Changes to a minibinder for a Lichtheimia DUF1763-domain-containing protein

The target was a DUF1763-domain-containing protein from Lichtheimia.

Target sequence: MASFTQSYRTFLKAGYAAVGHRAKDKQAIRDRIRSRFEHGDMADPVKSENTLRMLIDASHYRGMERAVVRNICRLYALEKEYAIRPPFYNRKLRPEIKHLHDHAYDDIHLLVQMLNKEMNLCL

Starting binder: MSREEFLKKLARRMMILRILLTDGITYIAKKGYDREELREKIVKRYKLSESEQEVLDEELDKIEKYLKEGKEANQ

A model of the two together, with the target as the first chain:
């Protein structure tokens, strides 16, 4: 019988443990978990339980769950940095490099959607 | 496909994408796109396995497509 706040804190604890000590990784997983709670995505009890289990497994074992969770955090951190401060922004940015940057992150969301669908998660 | 095999393939693709979005884009912006040179540098630096190299080649194909599209769209 966890309250919304208790559930949110449980997910944060598991998420921080899963990504380790890197500040940018912790920020990414915190932002991700907060977004999922704010958008009501955690209301689905099966997806919510599966997601928590994956974070817990990632926190306890060096394995594929940990690799995936940490890569997701790294990719979202990169996307956020690009949206605020694109790499080489202060240099004259060639049009083809800008186009590459504009589309290079499209696959991040698709990969997470594939993961969520295949494993019934809401990461 | 098994759960473990799916996660392994996904982790591999995510890792390659992360490398390309950091080291790859920086290299291309500084030195231009030379596929064989970029590929060799990434393979050596990250000691990529054969399966990881296959994913790298797939992602490099996508990068070439986006670079070509970017040049044509801005002619």
């Amino acid at each position: 019988m966890a309250s919304f706040t208790q559930s949110y804190r449980t997910f944060l604890k598991a998420g921080y443990a899963a990504v380790g000590h890197r500040a940018k990784d912790k920020q990414a997983i915190r932002d991700r978990i907060r977004s999922r709670f704010e958008h009501g995505d955690m209301a689905d009890p099966v997806k919510s339980e599966n997601t928590l289990r994956m974070l817990i497994d990632a926190s306890h074992y060096r394995g594929m769950e940990r690799a995936v969770v940490r890569n997701i955090c790294r990719l979202y951190a990169l996307e956020k940095e690009y949206a605020i401060r694109p790499p080489f922004y202060n240099r004259k940015l060639r049009p083809e490099i800008k186009h590459l940057h504009d589309h290079a992150y499209d696959d991040i969301h698709l990969l997470v959607q594939m993961l969520n669908k295949e494993m019934n998660l809401c990461l | 496909m098994s759960r473990e095999e799916f996660l392994k393939k996904l982790a591999r693709r995510m890792m390659i994408l992360r490398i390309l979005l950091t080291d790859g884009i920086t290299y291309i912006a500084k030195k231009g796109y030379d596929r064989e040179e970029l590929r060799e540098k990434i393979v050596k630096r990250y000691k990529l396995s054969e399966s990881e190299q296959e994913v790298l080649d797939e992602e490099l194909d996508k990068i070439e497509k986006y670079l070509k599209e970017g040049k044509e769209a801005n002619q």

All structures here were modeled, so every effect on binding is a prediction rather than a measurement.

Round 1 made R3K and L7F in the binder's first helix. Arg3 had formed a salt bridge with target Glu65, and Leu7 had rested against target Met64, Glu65 and Met119. The pair was predicted to impair binding, and the starting design remained the reference. Lys3 lost the bridge, while Phe7 left Met119 for target Met54, Val68 and Leu115. The shorter cation or the bulkier ring may have fitted poorly.

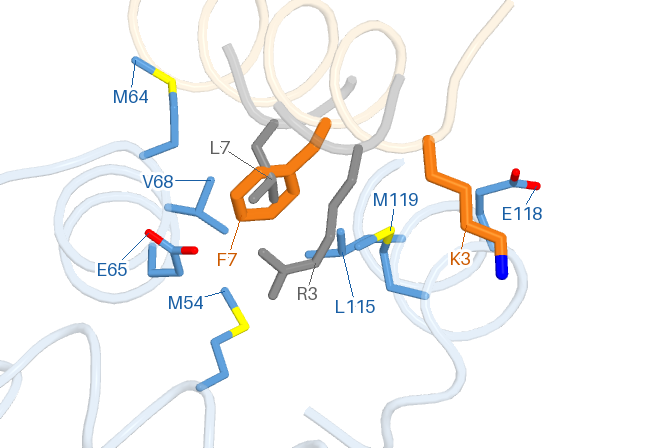
L7F and R3K near target Met64, Glu65 and Met119, with old side chains gray, new ones orange and target residues blue. Only one of the repeated predictions is pictured each time, with dashes for its possible hydrogen bonds; a bond that most other predictions lack is treated as absent in the text.

Round 2 combined K8E, where lysine had touched target Met64, with G70A in the third helix, where glycine had grazed target Pro95, Glu96 and His99. The calculation favored this design, which became the reference. Glu8 still touched Met64, and Ala70 settled against Glu96 and His99. Its methyl group plausibly filled a small gap and steadied the helix, though Glu8 may have contributed.

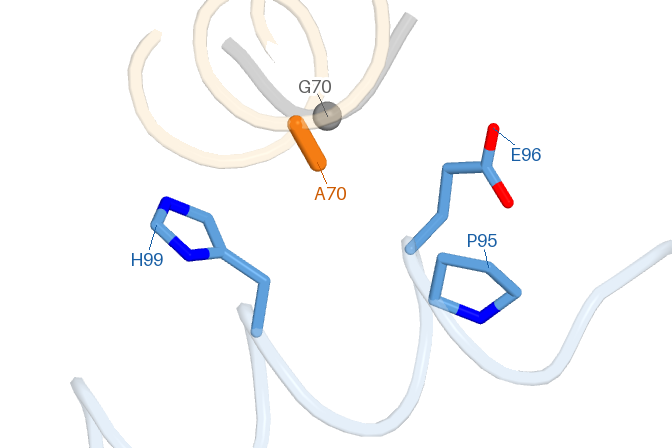
G70A beside target Pro95, Glu96 and His99.

Round 3 brought R18Y and I63V. Arg18 had hydrogen-bonded to target Asn71 but lay near the like charge of target Arg74; Ile63 had touched target Leu100. The variant was predicted to bind better, and both changes were kept. Tyr18 lay against target Arg74, Leu75 and Leu78, while Val63 retained Leu100. Relief of the repulsion between arginines was a likely cause.

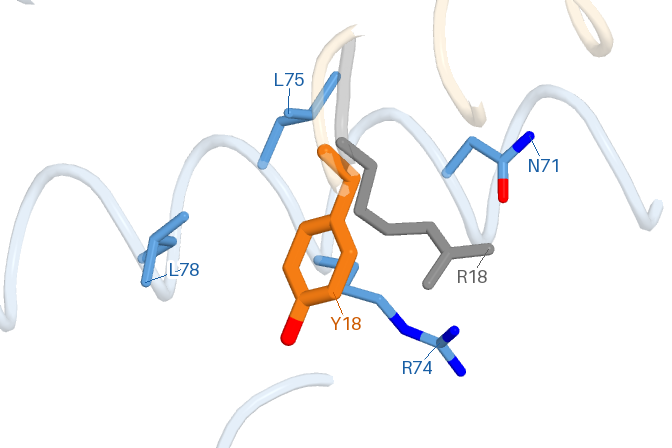
R18Y among target Asn71, Arg74, Leu75 and Leu78.

Round 4 tried M14Q and T26P. Met14 had contacted target Asn71, Ile72, Leu75 and Leu111, whereas Thr26 had no steady partner. Predicted binding was about the same, so the reference stood. Gln14 hydrogen-bonded to Asn71 and the backbone of target Val68, and Pro26 reached target Tyr89. These gains perhaps balanced the loss of nonpolar contact with Ile72 and Leu111.

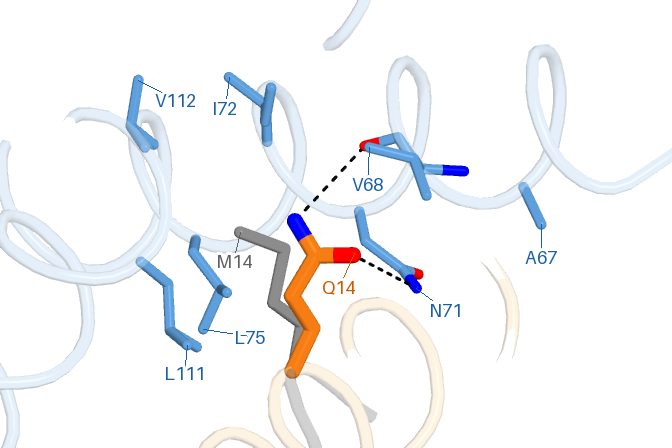
M14Q near target Val68, Asn71, Ile72 and Leu111.

In round 5, Y18K replaced the ring lying on target Arg74, Leu75 and Leu78, and A70G removed the methyl touching target Glu96 and His99. By the model, the result was less likely to bind, and it was dropped. Lys18 put positive charge back beside Arg74, and Gly70 only brushed its neighbors, probably undoing both earlier gains.

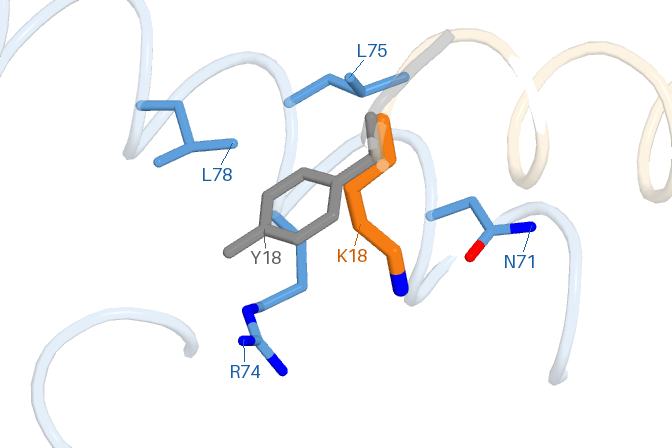
Y18K beside target Arg74, Leu75 and Leu78.

Round 6 paired Y18L, at the same tyrosine, with L21N, where leucine had nestled against target His101, Ala104 and Tyr105. Binding was predicted to be far worse, and neither change was kept. Leu18 missed target Leu78, and Asn21 kept only a backbone hydrogen bond to target Tyr82. A small polar amide seemed a poor filling for this largely nonpolar site.

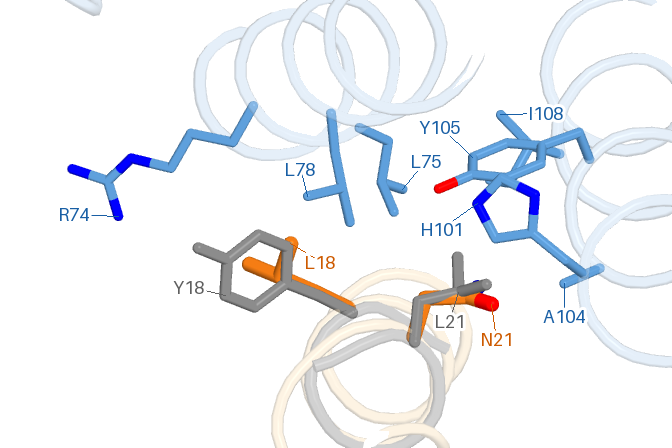
L21N and Y18L near target Arg74, Leu78, Ala104 and Tyr105.

Round 7 made R13K, V63A, E69M and A70Q. Arg13 had touched target Leu111, Val63 target Leu100, and Ala70 target Glu96 and His99, while Glu69 had hydrogen-bonded to that histidine. The set was computed to be unfavorable and was discarded. Lys13 and Gln70 kept the old partners, but Ala63 scarcely reached Leu100 and Met69 made no lasting contact. The third helix's hold had probably loosened.

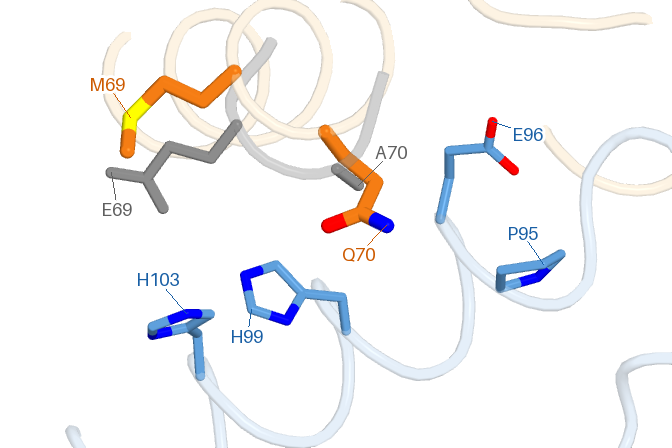
A70Q and E69M near target Glu96 and His99.

Round 8 introduced L7F, L10K, M15E and L67F. Leu7 had lain among target Met64, Glu65, Val68 and Met119, and Leu10 on target Leu111 and Leu115. Met15 had grazed target Asn71, and Leu67 had touched target Glu96. The calculation strongly disfavored the variant, leaving the reference in place. The binder adopted a different pose, with positions 7, 10 and 15 disengaged and Phe67 against target Asp107, Leu110 and Leu111. The cost of burying lysine among leucines may have helped displace it.

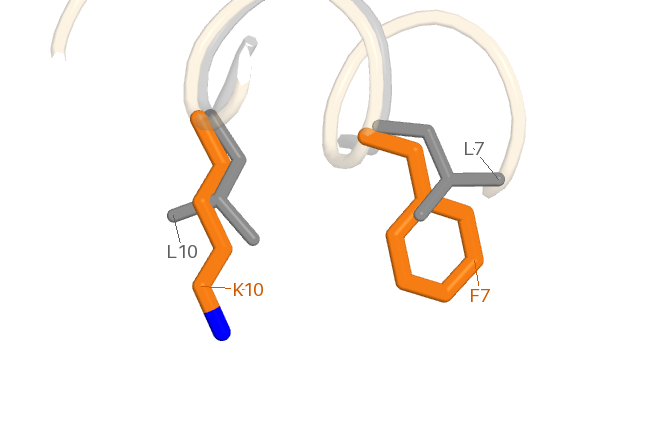
L7F and L10K with the old binder laid onto the new pose, and no target residue near enough to draw.

Round 9 tested F6L, E8R, I28E and E69K. Phe6 had covered target Met114, Leu115, Glu118 and Met119. Glu8, Ile28 and Glu69 had met target Met64, Ile97 and His99, respectively. The design was much less likely to bind, by the model, and was set aside. Arg8 and Glu28 kept their partners, but Leu6 lost Met114 and Leu115, and Lys69 lost the hydrogen bond to His99. Either loss could have mattered, as could the altered charges.

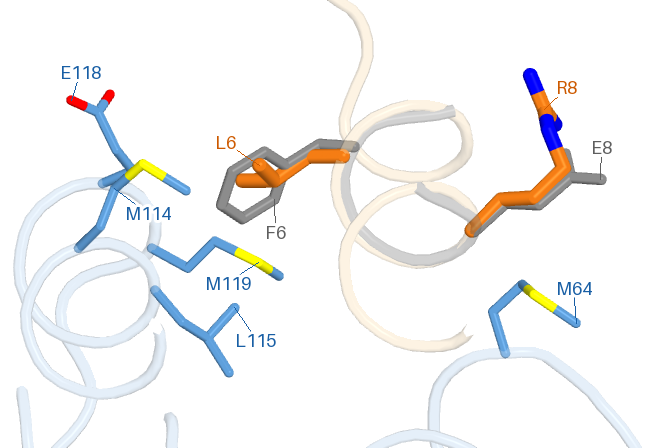
F6L and E8R near target Met64, Met114, Leu115 and Met119.

Round 10 made L7A, E8Q, A29L and Y66G. Leu7 and Glu8 had both contacted target Met64, and Ala29 had brushed target Ile97. Tyr66 had lain on target Leu100 and His103, hydrogen-bonding to target Asp107. These changes were predicted to impair binding greatly and were not retained. Gln8 stayed on Met64 and Leu29 reached Ile97, but Ala7 touched only Met64, and Gly66 made just a backbone hydrogen bond to target His99. Truncating two large side chains probably left gaps on both helices.

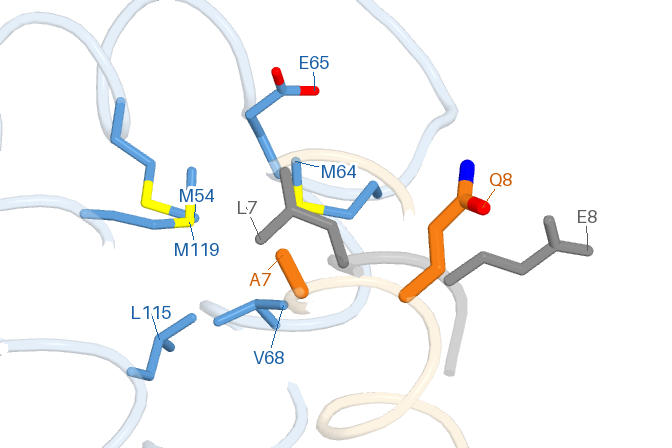
L7A and E8Q near target Met64, Val68 and Met119.

Round 11 combined L7S, in the site between target Met64 and Met119, with M15N beside target Asn71, E69R at the hydrogen bond to target His99, and A70N against target Glu96. The variant was predicted to bind much worse, and the reference stayed. Ser7, Asn15 and Asn70 barely met the target, and Arg69 had no steady partner. Serine was presumably too small and polar to replace leucine.

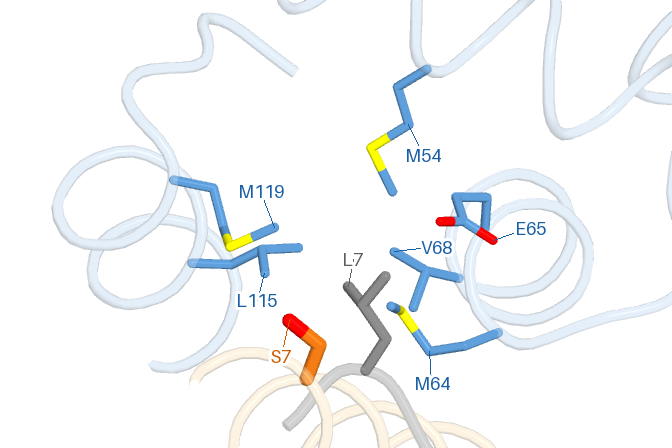
L7S near target Met64, Val68, Leu115 and Met119.

Round 12 tried R3H, Y18F, L21Y and I25N. Arg3 had paired with target Glu65, Tyr18 had lain on target Arg74, and Leu21 and Ile25 had flanked target His101. Ile25 had also touched target Phe88 and Ile97. Computed to be highly unfavorable, the set was dropped. Phe18 preserved the tyrosine's contacts, but His3 lost the salt bridge, Tyr21 shifted toward target Ile108, and Asn25 only skimmed target Leu100. Poorer packing around His101 was one likely cause.

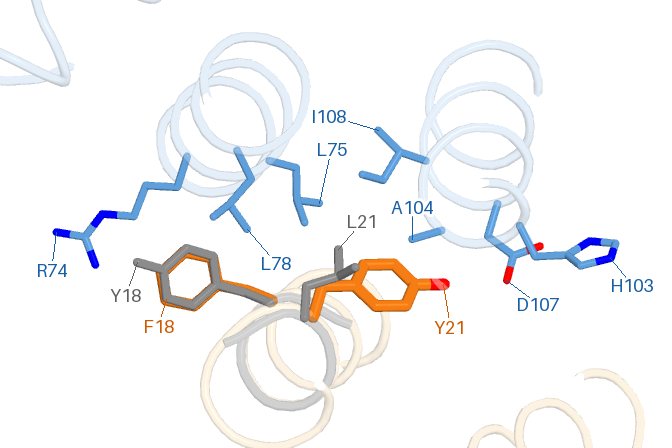
L21Y and Y18F near target Arg74, Leu75, Ala104 and Ile108.

In round 13, E8N altered the contact with target Met64, and L10Q replaced the leucine on target Leu111 and Leu115. The calculation disfavored the pair, and neither was kept. Asn8 hardly touched Met64, and Gln10 traded both leucines for target Met114. As with lysine earlier, a polar group at position 10 seemed ill suited to this hydrophobic patch.

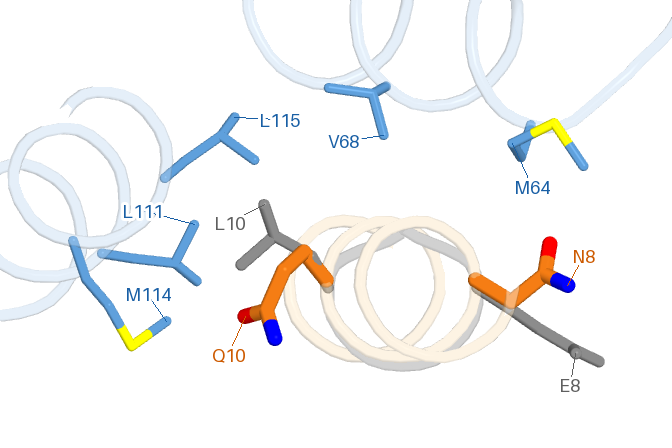
L10Q and E8N near target Met64, Leu111, Met114 and Leu115.

Round 14 made R3Q and F6M, replacing the arginine paired with target Glu65 and the ring spanning target Met114 to Met119. Predicted binding was worse, so the reference held. Gln3 could not form the salt bridge, and Met6 touched only target Leu115 and Glu118. Like leucine, methionine apparently covered this surface less well than a broad ring.

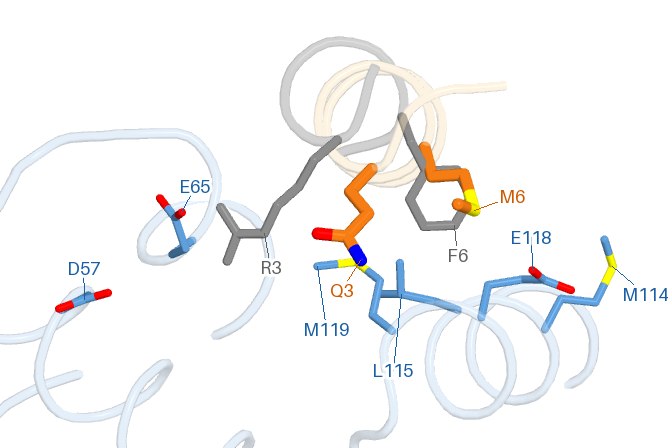
F6M and R3Q near target Glu65, Met114, Leu115 and Met119.

Round 15 brought M14Q, Y18D, I25F and N74H. Met14 and Tyr18 had lain along the target helix bearing Asn71, Arg74 and Leu75. Ile25 had touched target Phe88, Ile97 and His101, and the binder's Asn74 had grazed target Pro95 and Glu96. The combination was predicted to improve binding and became the reference. Gln14 hydrogen-bonded to Asn71, Asp18 formed a salt bridge with Arg74, and Phe25 spread over target Leu100, His101 and Ala104; His74 had no steady contact. The charge pair and the larger ring were plausible contributors, although neither was tested alone.

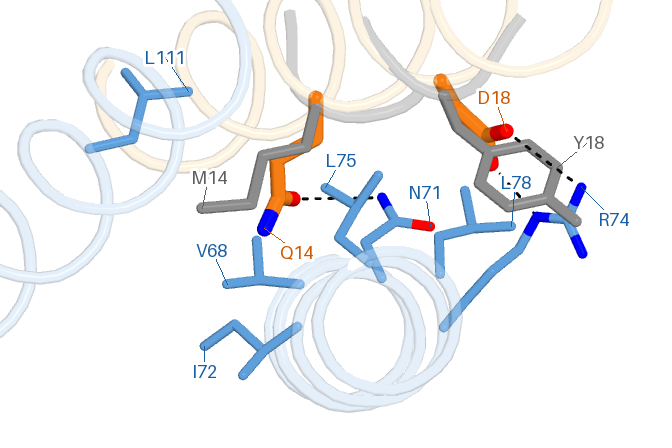
M14Q and Y18D near target Asn71, Arg74 and Leu75.

Round 16 shortened two side chains with E8D, beside target Met64, and L21V, against target His101, Ala104 and Tyr105. By the model, the variant was about as likely to bind, and the reference was retained. Asp8 kept Met64, while Val21 kept only Tyr105. A smaller aliphatic group appeared tolerable, perhaps helped by new contacts elsewhere, such as binder Thr26 with target Tyr89.

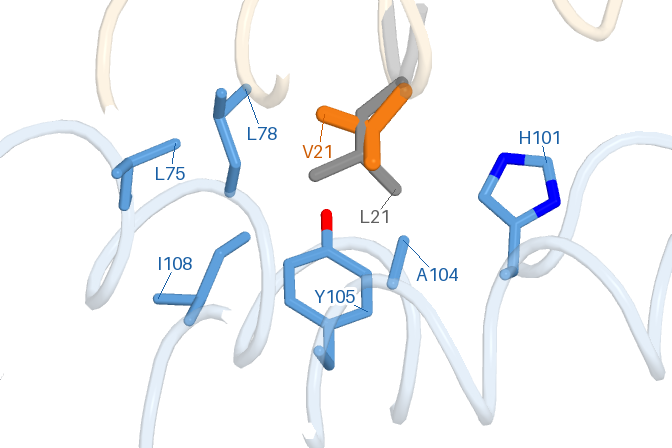
L21V near target His101, Ala104 and Tyr105.

Round 17 combined L7K, L21F, I28V and A70G. Leu7 had occupied the site around target Met64 and Val68, and Leu21 the one by target Tyr105. Ile28 had brushed target Arg94, Ile97 and Leu100, and Ala70 had touched target Glu96. The design was predicted to bind far worse and was discarded. No reliable pose emerged, so contacts could not explain the result, though charge at position 7 and bulk at 21 were reasonable suspects.

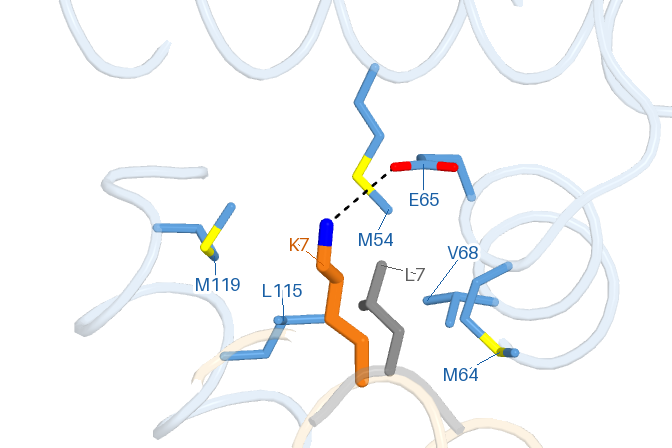
L7K near target Met64, Val68 and Met119.

The best design was that of round 15, carrying K8E, M14Q, R18D, I25F, I63V, G70A and N74H. It had a confidently modeled interface and was predicted to bind far better than the start.

Final binder: MSREEFLEKLARRQMILDILLTDGFTYIAKKGYDREELREKIVKRYKLSESEQEVLDEELDKVEKYLKEAKEAHQ

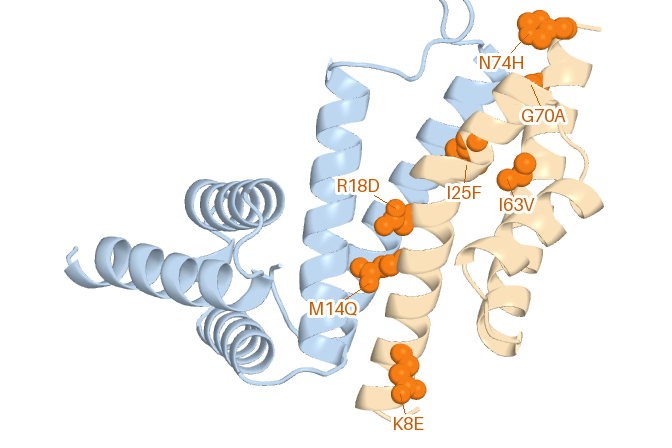
The final complex, with the target pale blue, the binder pale orange and side chains differing from the start as orange spheres.

Because changes always came in groups, the preferences at single positions remained inferences. The predictions favored a hydrophobic face on the binder's first helix: Phe6, Leu7 and Leu10 against the target's Met64, Val68, Leu115 and Met119, then a modest aliphatic residue at 21 and a large nonpolar one at 25 around target His101 and Ala104. Between these patches, they favored aspartate or tyrosine at 18 opposite target Arg74, and accepted glutamine at 14 beside target Asn71. On the third helix, they favored Val63 and Tyr66 against target Leu100, with alanine at 70 beside target Glu96. They disfavored designs with positive charge at 18, polar residues at 10 or 25, an amide or aromatic ring at 21, or any tested replacement of binder Arg3, Phe6 or Leu7.